Client: The target is an archaeal DUF4258 domain-containing protein, with this sequence: MTIDRVEVSHTAAEKADRYLSPAQLETVLREHTGYVCRRTSPNHDNLYPDNEFTLRGEFYGLSLDIVFAVESDRVAVITQMSQHSDSLRGQFYEYVGDTAEDAITHARL

The starting antibody Fv has these heavy (HC) and light (LC) chains: VH: QVQLVQSGAEVKKPGASVKVSCKASGYALPSKYMHWVRQAPGQGLEWMGYINMDSGSTKYNEKFRGKATMTSDTSASTAYMELSSLRSDDTAVYYCARDGKGQSGFAYWGQGTTVTVSS VL: DIVMTQSPSTLSASVGDRVTITCKASQDIYNDLAWYQQKPGKAPKLLISDASSLQSGVPSRFSGSGSGTEFTLTISSLQPDDFATYFCQQDYSAPYTFGQGTKLEIK

A model of the two together, with the target as the first chain:
């Protein structure tokens, strides 16, 4: 499943010198693999967007978490940040797959 | 190692202007953004804005729009901040700062430039 | 603007104590939170980036935790060199605001 469009938020684009450029972010979302998850709540999930996902991986020599939203087959990069101690696993995170395209598939189900 | 060296202390009268410089040196690869941070006497830290040292593009905290003007001289690795129409409440220490590649926060700080505005 | 609220504003403690400083953001800032130490007459020193990543050369008694809206800085065994003012800062979205500071004083 291919991504139709990647949009990079002003927030993510402002961090280009620290992390990745908008062009690099688009390449990562279209072509790279990592660990894709979404945040969940055990019994109360209305405070977290259902269409927001995190791609964790090693990109261009940096250990990053890229937060993105899925709207149909369009992807919007919300922010980018360095990885930290959070494992992004357990009952508050749902593993979705290895690519942003897996998040699109997941969002349609 | 990156070093940021700022110009010396300034004493100014109300209505004047002042131009603070910040020279970057070293071979580390920080981001291209130079940030400016203000600290009034006995007060906390306030982010004023940044300048992209290569392109000259700026972003200002709205509180300082019209008060501060940021420029750069890429060939000299130097950023400047000019404060116009000085008032006594512009008395503060002004820092330049830079973030490092691949992390949050400002890893490199200048020593600060004290600007005193008194009649 | 994202408001960063630190507590407490002033903390009195003795050498050897464990101290905790809290920083709350007015909205989700993910892990884009930095901690700084500042001594009188000196520039701030970055201690912790990305909420929990200890900067090179910072003693291991410093640690940071949290994500989203609530963050803590912990000093496990306070040393004389640690009496200073501490600031948190979000750099998720401009303007990149700081907390008001926590002054850590000797008891």

Consultant: Every structure and binding outcome here is a prediction from a computed model, and none is a measurement.

Client: Numbering sequentially along each chain, what happens with LC D50->I and LC D91->S?

Consultant: Predicted binding is weaker, so the start remains the working design. There, LC D50 hydrogen-bonds to target S82 and LC D91 forms a salt bridge with target R18. Isoleucine's side chain cannot hydrogen-bond and serine has no charge, so either loss could matter, though the mutant has no reliable structure to check.

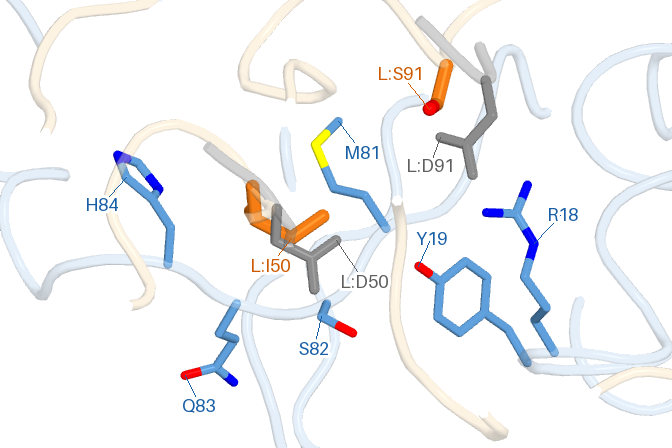
LC D50->I and LC D91->S near target R18 and S82, with old side chains gray, new ones orange and target residues blue. Throughout, dashed lines are the polar contacts of just the one model drawn; the discussion ignores those that don't recur across predictions.

Client: How about HC S31->D with LC D32->W?

Consultant: Predicted affinity decreases sharply. HC S31 only grazes target D17, while LC D32 pairs with the positive charge of target K15. The new arrangement is uncertain, but tryptophan would replace that salt bridge with bulk, and the added aspartate might repel target D17.

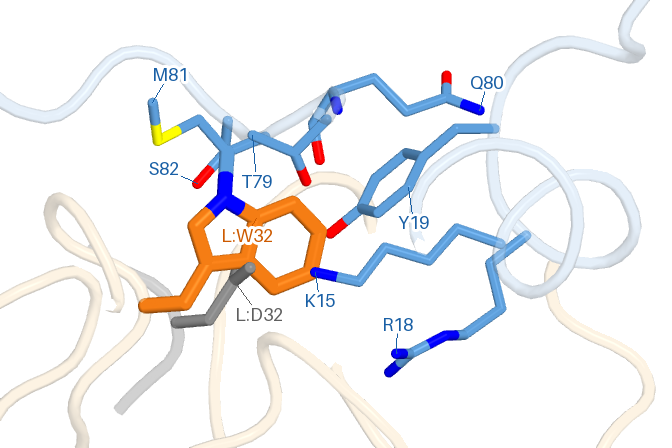
LC D32->W beside target K15, R18 and Y19.

Client: And LC D50->N alone?

Consultant: Predicted binding is about the same, and the edit is not kept. Asparagine retains the hydrogen bond to target S82, adds one to its backbone and rests against it. Elsewhere, gains such as LC S52 bonding to the target S85 backbone come with losses such as the HC K59 bond to target H10. A negative charge seems unnecessary at LC 50.

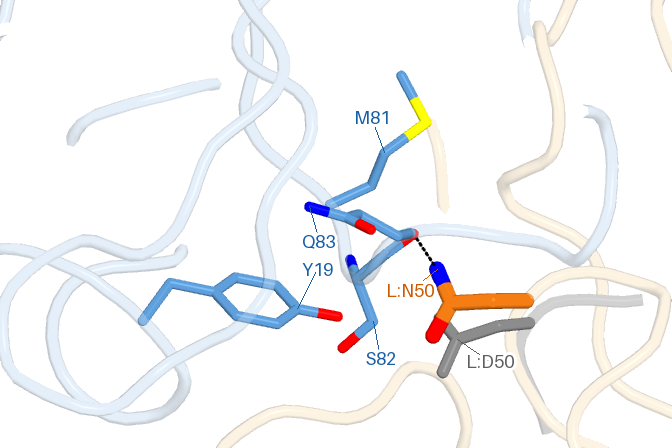
LC D50->N with target Y19, M81 and S82.

Client: What do HC K32->S and HC Q103->A do together?

Consultant: They make predicted binding weaker. HC K32 lies against target D17 and bonds to it through its own backbone, as the HC Q103 backbone does to target R18. Such bonds could survive a side-chain swap, and without a dependable model of the mutant, the contacts don't explain the decline.

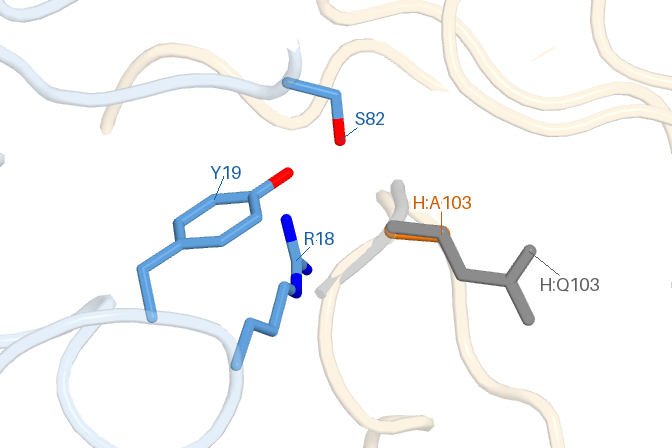
HC Q103->A near target R18, Y19 and S82.

Client: What about HC K32->P plus LC Y30->R?

Consultant: Predicted binding is much weaker. LC Y30 hydrogen-bonds to target E52 and spreads its ring over target E52, V67, T79 and M81. A flexible, charged arginine probably suits that partly hydrophobic patch poorly, while proline could distort the HC backbone beside target D17. Both are inferences, since the mutant cannot be placed reliably.

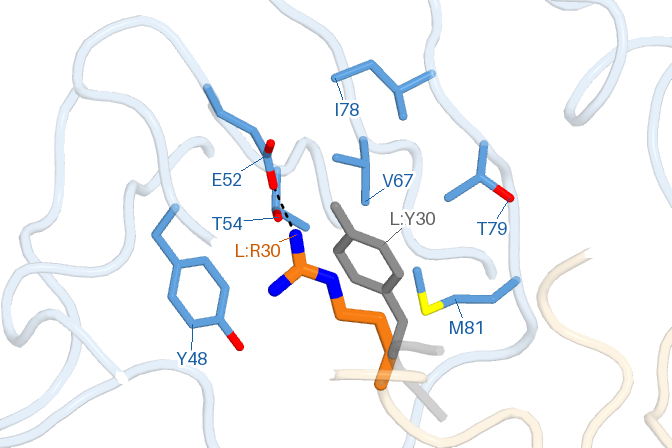
LC Y30->R among target E52, V67, T79 and M81.

Client: Suppose the edits are HC S104->D and LC S93->T.

Consultant: Predicted affinity decreases. Both serines make only faint contact, HC S104 with target R18 and Y19, and LC S93 with target T11. The mutant's geometry is unresolved and the cause unclear, but putting an acid near an arginine evidently guarantees no gain.

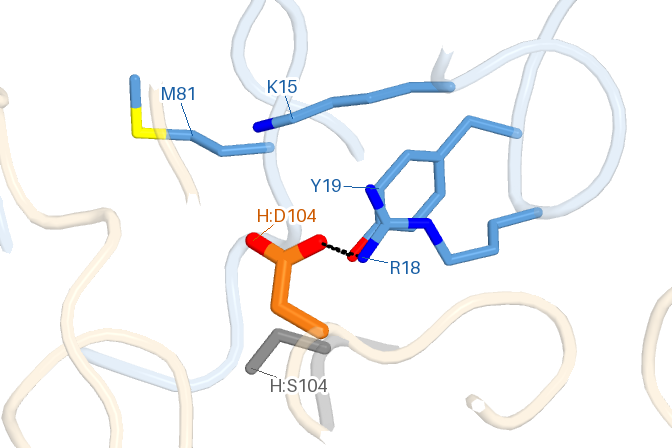
HC S104->D near target K15, R18 and Y19.

Client: How does HC G100->Y fare with HC Q103->S?

Consultant: This mutant is predicted to bind more weakly. HC G100 brushes target R18, to which the HC Q103 backbone bonds. A large ring in place of glycine might reshape their shared loop, CDR-H3, but no trustworthy structure shows this, and the two edits cannot be separated.

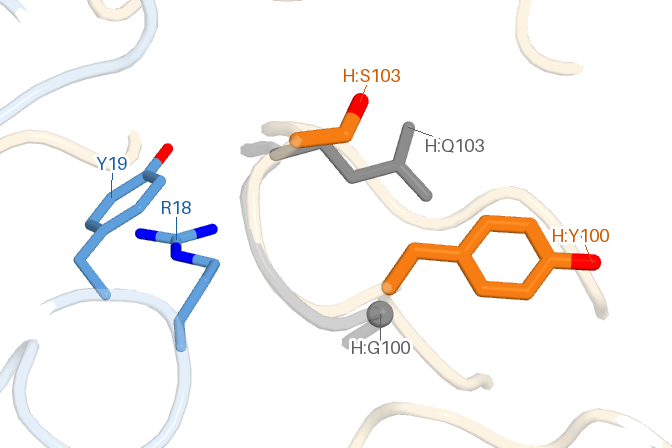
HC G100->Y and HC Q103->S with target R18 and Y19.

Client: And HC G102->Y with LC S52->N?

Consultant: There is a large decrease in predicted affinity. HC G102 makes a backbone-to-backbone hydrogen bond with target R18, whereas LC S52 merely skims target H84 and S85. Glycine may allow a close approach that tyrosine obstructs, although the new contacts are unknown.

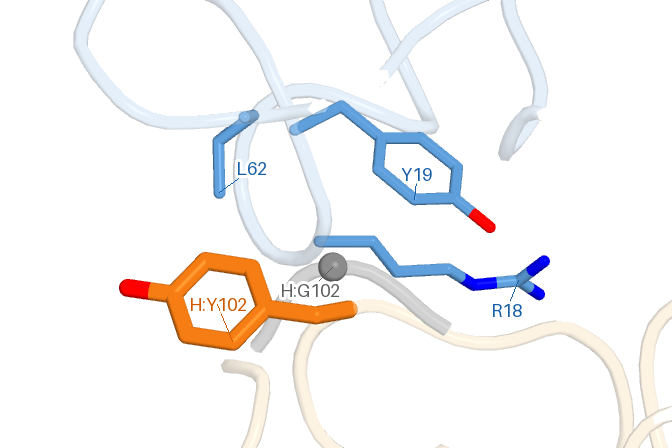
HC G102->Y beside target R18, Y19 and L62.

Client: What comes of HC G102->I and LC Y30->W?

Consultant: Binding is predicted to be far weaker, with no clear bound arrangement. Branched isoleucine could disturb the glycine's backbone bond to target R18. Tryptophan is aromatic, but it is larger than tyrosine and lacks the hydroxyl suited to bonding with target E52. Either edit could be responsible.

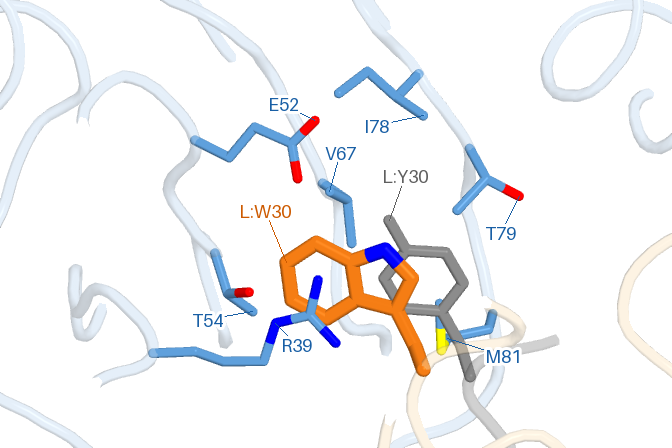
LC Y30->W among target R39, E52, V67 and M81.

Client: What if HC S31->R accompanies HC G102->Y?

Consultant: Predicted binding is weaker. Arginine might reach target D17, which HC S31 hardly touches, but the model is too uncertain to say. All three mutants replacing HC G102 lose ground, which suggests that its backbone contact with target R18 needs glycine, though each carries another edit.

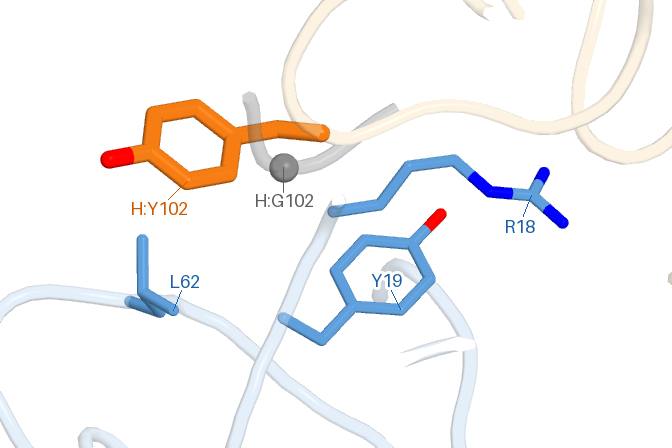
HC G102->Y with target R18, Y19 and L62.

Client: How about LC N31->L and LC Y92->H?

Consultant: The pair decreases predicted affinity, so the working design is still the start. LC N31 sits against target M81 and H84 and bonds to the target S82 backbone, while LC Y92 covers target T11 and T79. Leucine gives up a polar amide and histidine offers a smaller ring. Without a credible structure, I can't tell which matters.

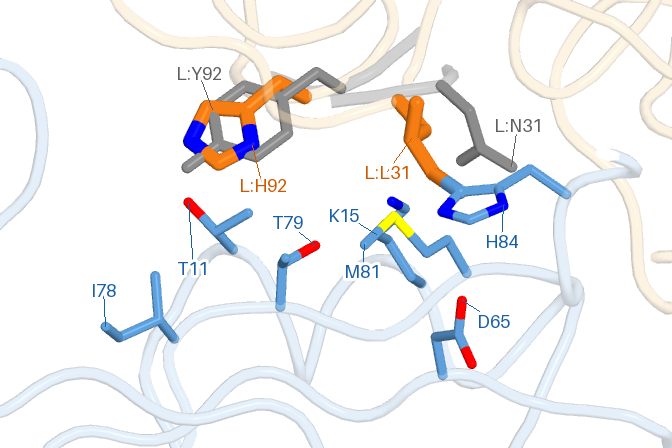
LC N31->L and LC Y92->H near target T11, T79, M81 and H84.

Client: What does HC D99->F do?

Consultant: Predicted binding is much stronger, and this becomes the working design. The aspartate forms a salt bridge with target R18; phenylalanine gives that up and lies against both target D17 and R18. HC Y33 now leans on target D17, HC H35 hydrogen-bonds to it, and HC K101 reaches target L62. HC K32 loses its hold on target D17, and HC Y33 its bond to the target E14 backbone.

A plausible reading is that the ring supplies a broad surface for the arginine while removing a negative charge near target D17. A salt bridge can be worth trading when another acid sits next door.

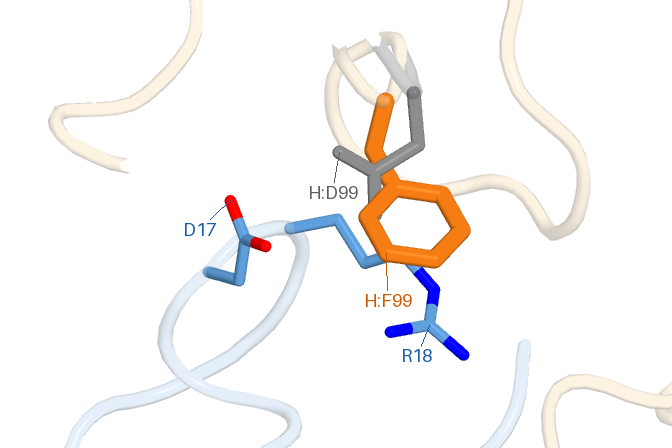
HC D99->F beside target D17 and R18.

Client: On that background, what about HC G100->E and LC D50->S?

Consultant: Predicted affinity increases, and both edits are carried forward. LC D50 bonds to target Y19 in this background, whereas serine bonds to target S82. Glutamate at HC 100 only grazes target R18, as glycine does, and the HC Q103 backbone loses its bond to that arginine. A small neutral hydroxyl may suit LC 50, but neither edit can take the credit alone.

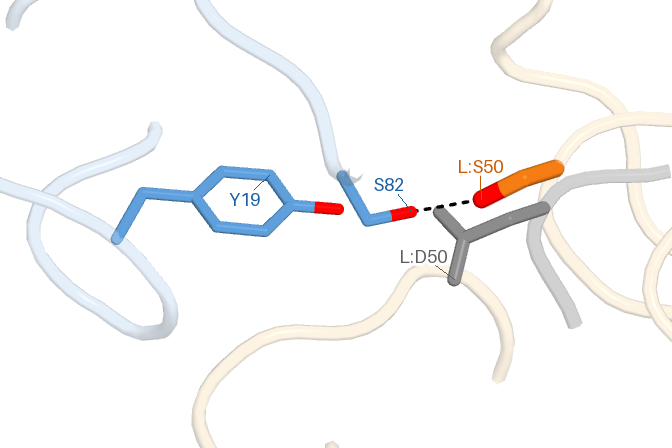
LC D50->S with target Y19 and S82.

Client: And LC Y96->S by itself?

Consultant: Predicted affinity decreases greatly. The tyrosine touches target E14 and R18 only lightly, and serine makes no lasting contact. However, LC D91 loses its backbone bond and close fit to target R18, and LC Y30 leaves target T79. New contacts from LC D28 and Y30 to target R39 don't compensate. The ring at LC 96 probably braces its neighbors.

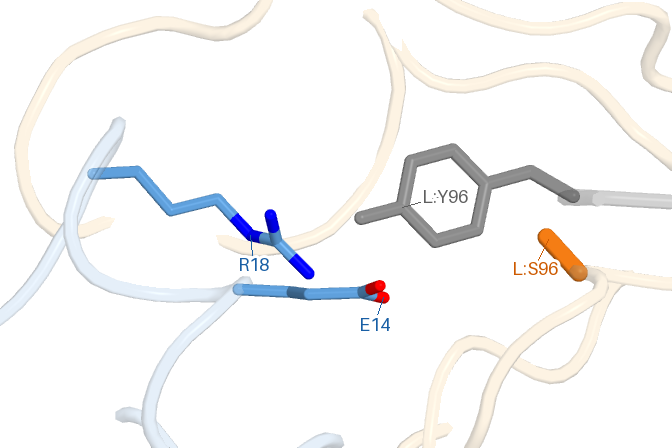
LC Y96->S near target E14 and R18.

Client: What happens with HC H35->N and LC N31->L?

Consultant: Predicted binding is essentially unchanged, and neither is kept. HC 35 loses its bond to target D17, and leucine at LC 31 stays against target M81 but no longer H84. New bonds from HC K32 and K101 to target D17 may offset this. Tolerance of leucine here hints that LC Y92->H is the costlier edit in the earlier pair, though the backgrounds differ.

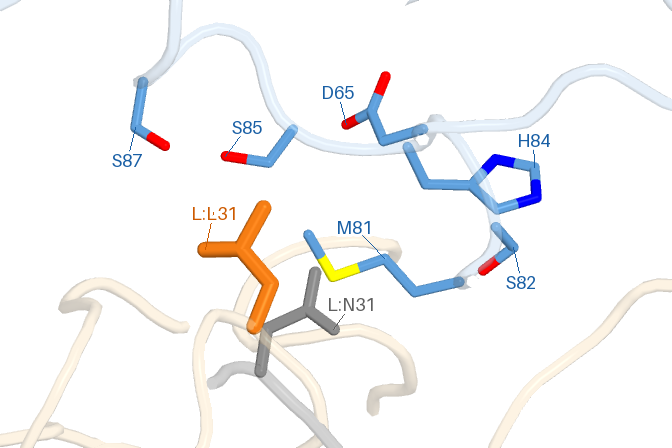
LC N31->L beside target M81, S82 and H84.

Client: How do HC Q103->T and LC S50->T fare?

Consultant: Predicted affinity holds level, so the working design stays. Threonine at LC 50 preserves the bond to target S82 and adds contact with target H84. HC 103 goes from glancing contacts to a backbone bond with target Y19. Other contacts come and go, including loss of the HC H35 bond to target D17, with no net benefit.

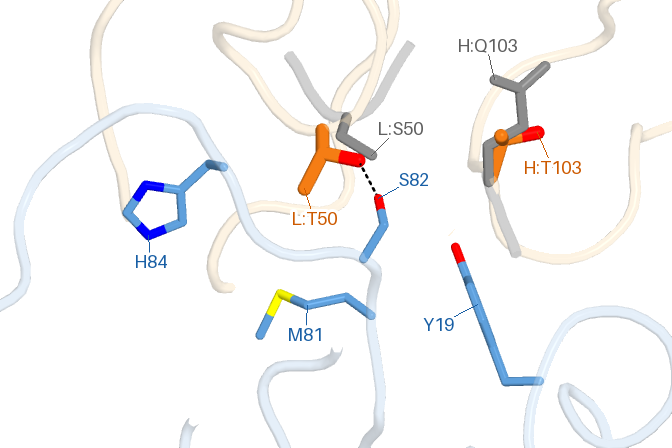
LC S50->T and HC Q103->T near target Y19, S82 and H84.

Client: What about HC S31->I with LC S93->A?

Consultant: There is no real change in predicted binding, and neither edit is adopted. HC 31 loses its faint contact with target D17, while alanine at LC 93 brushes target T11 just as serine does. LC D91 also fits less closely against target R18. Neither serine hydroxyl appears essential.

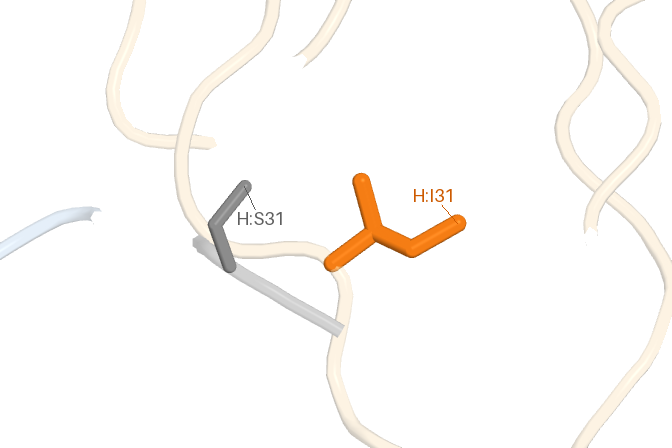
HC S31->I, with the old binder overlaid on the new pose and no target residue close enough to draw.

Client: And HC S31->T with HC Y33->N?

Consultant: Predicted binding is stronger, and both join the working design. Threonine settles against target D17 and R18, where serine only skims D17. Asparagine keeps tyrosine's contact with target D17 and adds a bond from its own backbone. HC K32 and K101 also gain bonds to target D17, and HC Q103 to target Y19, while HC H35 loses its bond. The pair may let CDR-H1 sit more snugly, though their separate shares are unknown.

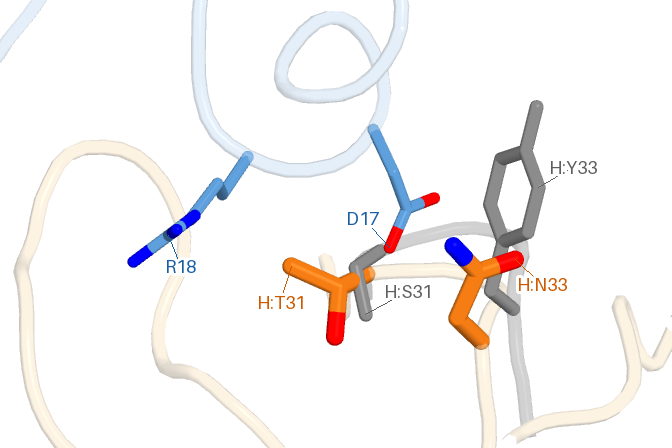
HC S31->T and HC Y33->N beside target D17 and R18.

Client: Which design comes out best overall?

Consultant: The one carrying HC S31->T, HC Y33->N, HC D99->F, HC G100->E and LC D50->S, whose predicted binding is much stronger than the start's. Its sequence is: VH: QVQLVQSGAEVKKPGASVKVSCKASGYALPTKNMHWVRQAPGQGLEWMGYINMDSGSTKYNEKFRGKATMTSDTSASTAYMELSSLRSDDTAVYYCARFEKGQSGFAYWGQGTTVTVSS VL: DIVMTQSPSTLSASVGDRVTITCKASQDIYNDLAWYQQKPGKAPKLLISSASSLQSGVPSRFSGSGSGTEFTLTISSLQPDDFATYFCQQDYSAPYTFGQGTKLEIK

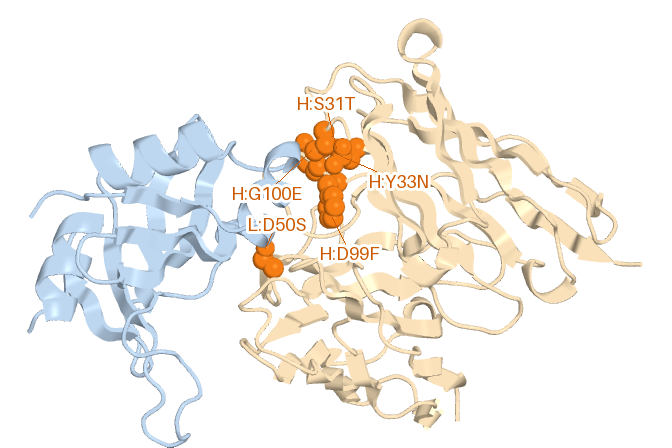
The whole final complex, with the target pale blue, the binder pale orange and side chains that differ from the start as orange spheres.

Client: So what does this target want from a binder?

Consultant: The predictions favor a close fit around target D17 and R18. The clearest evidence is for phenylalanine over aspartate at HC 99. Around it, they favor compact polar residues at HC 31 and 33, backbone bonds from CDR-H1 to target D17, and probably glycine at HC 102.

Charge pairing appears useful at particular spots: LC D91 with target R18, LC D32 with target K15, and HC K59, which no mutant tests, with target E14. The favored design also keeps tyrosines at LC 30 and 92 over the surface around target T79, and a small hydrogen-bonding side chain at LC 50 for target S82.

The predictions argue against shrinking LC Y96 to serine, however slight its direct contact looks. Less certainly, because these edits come in pairs, they disfavor bulk at HC 102, replacing LC Y30, and removing the acids at LC 32 and 91.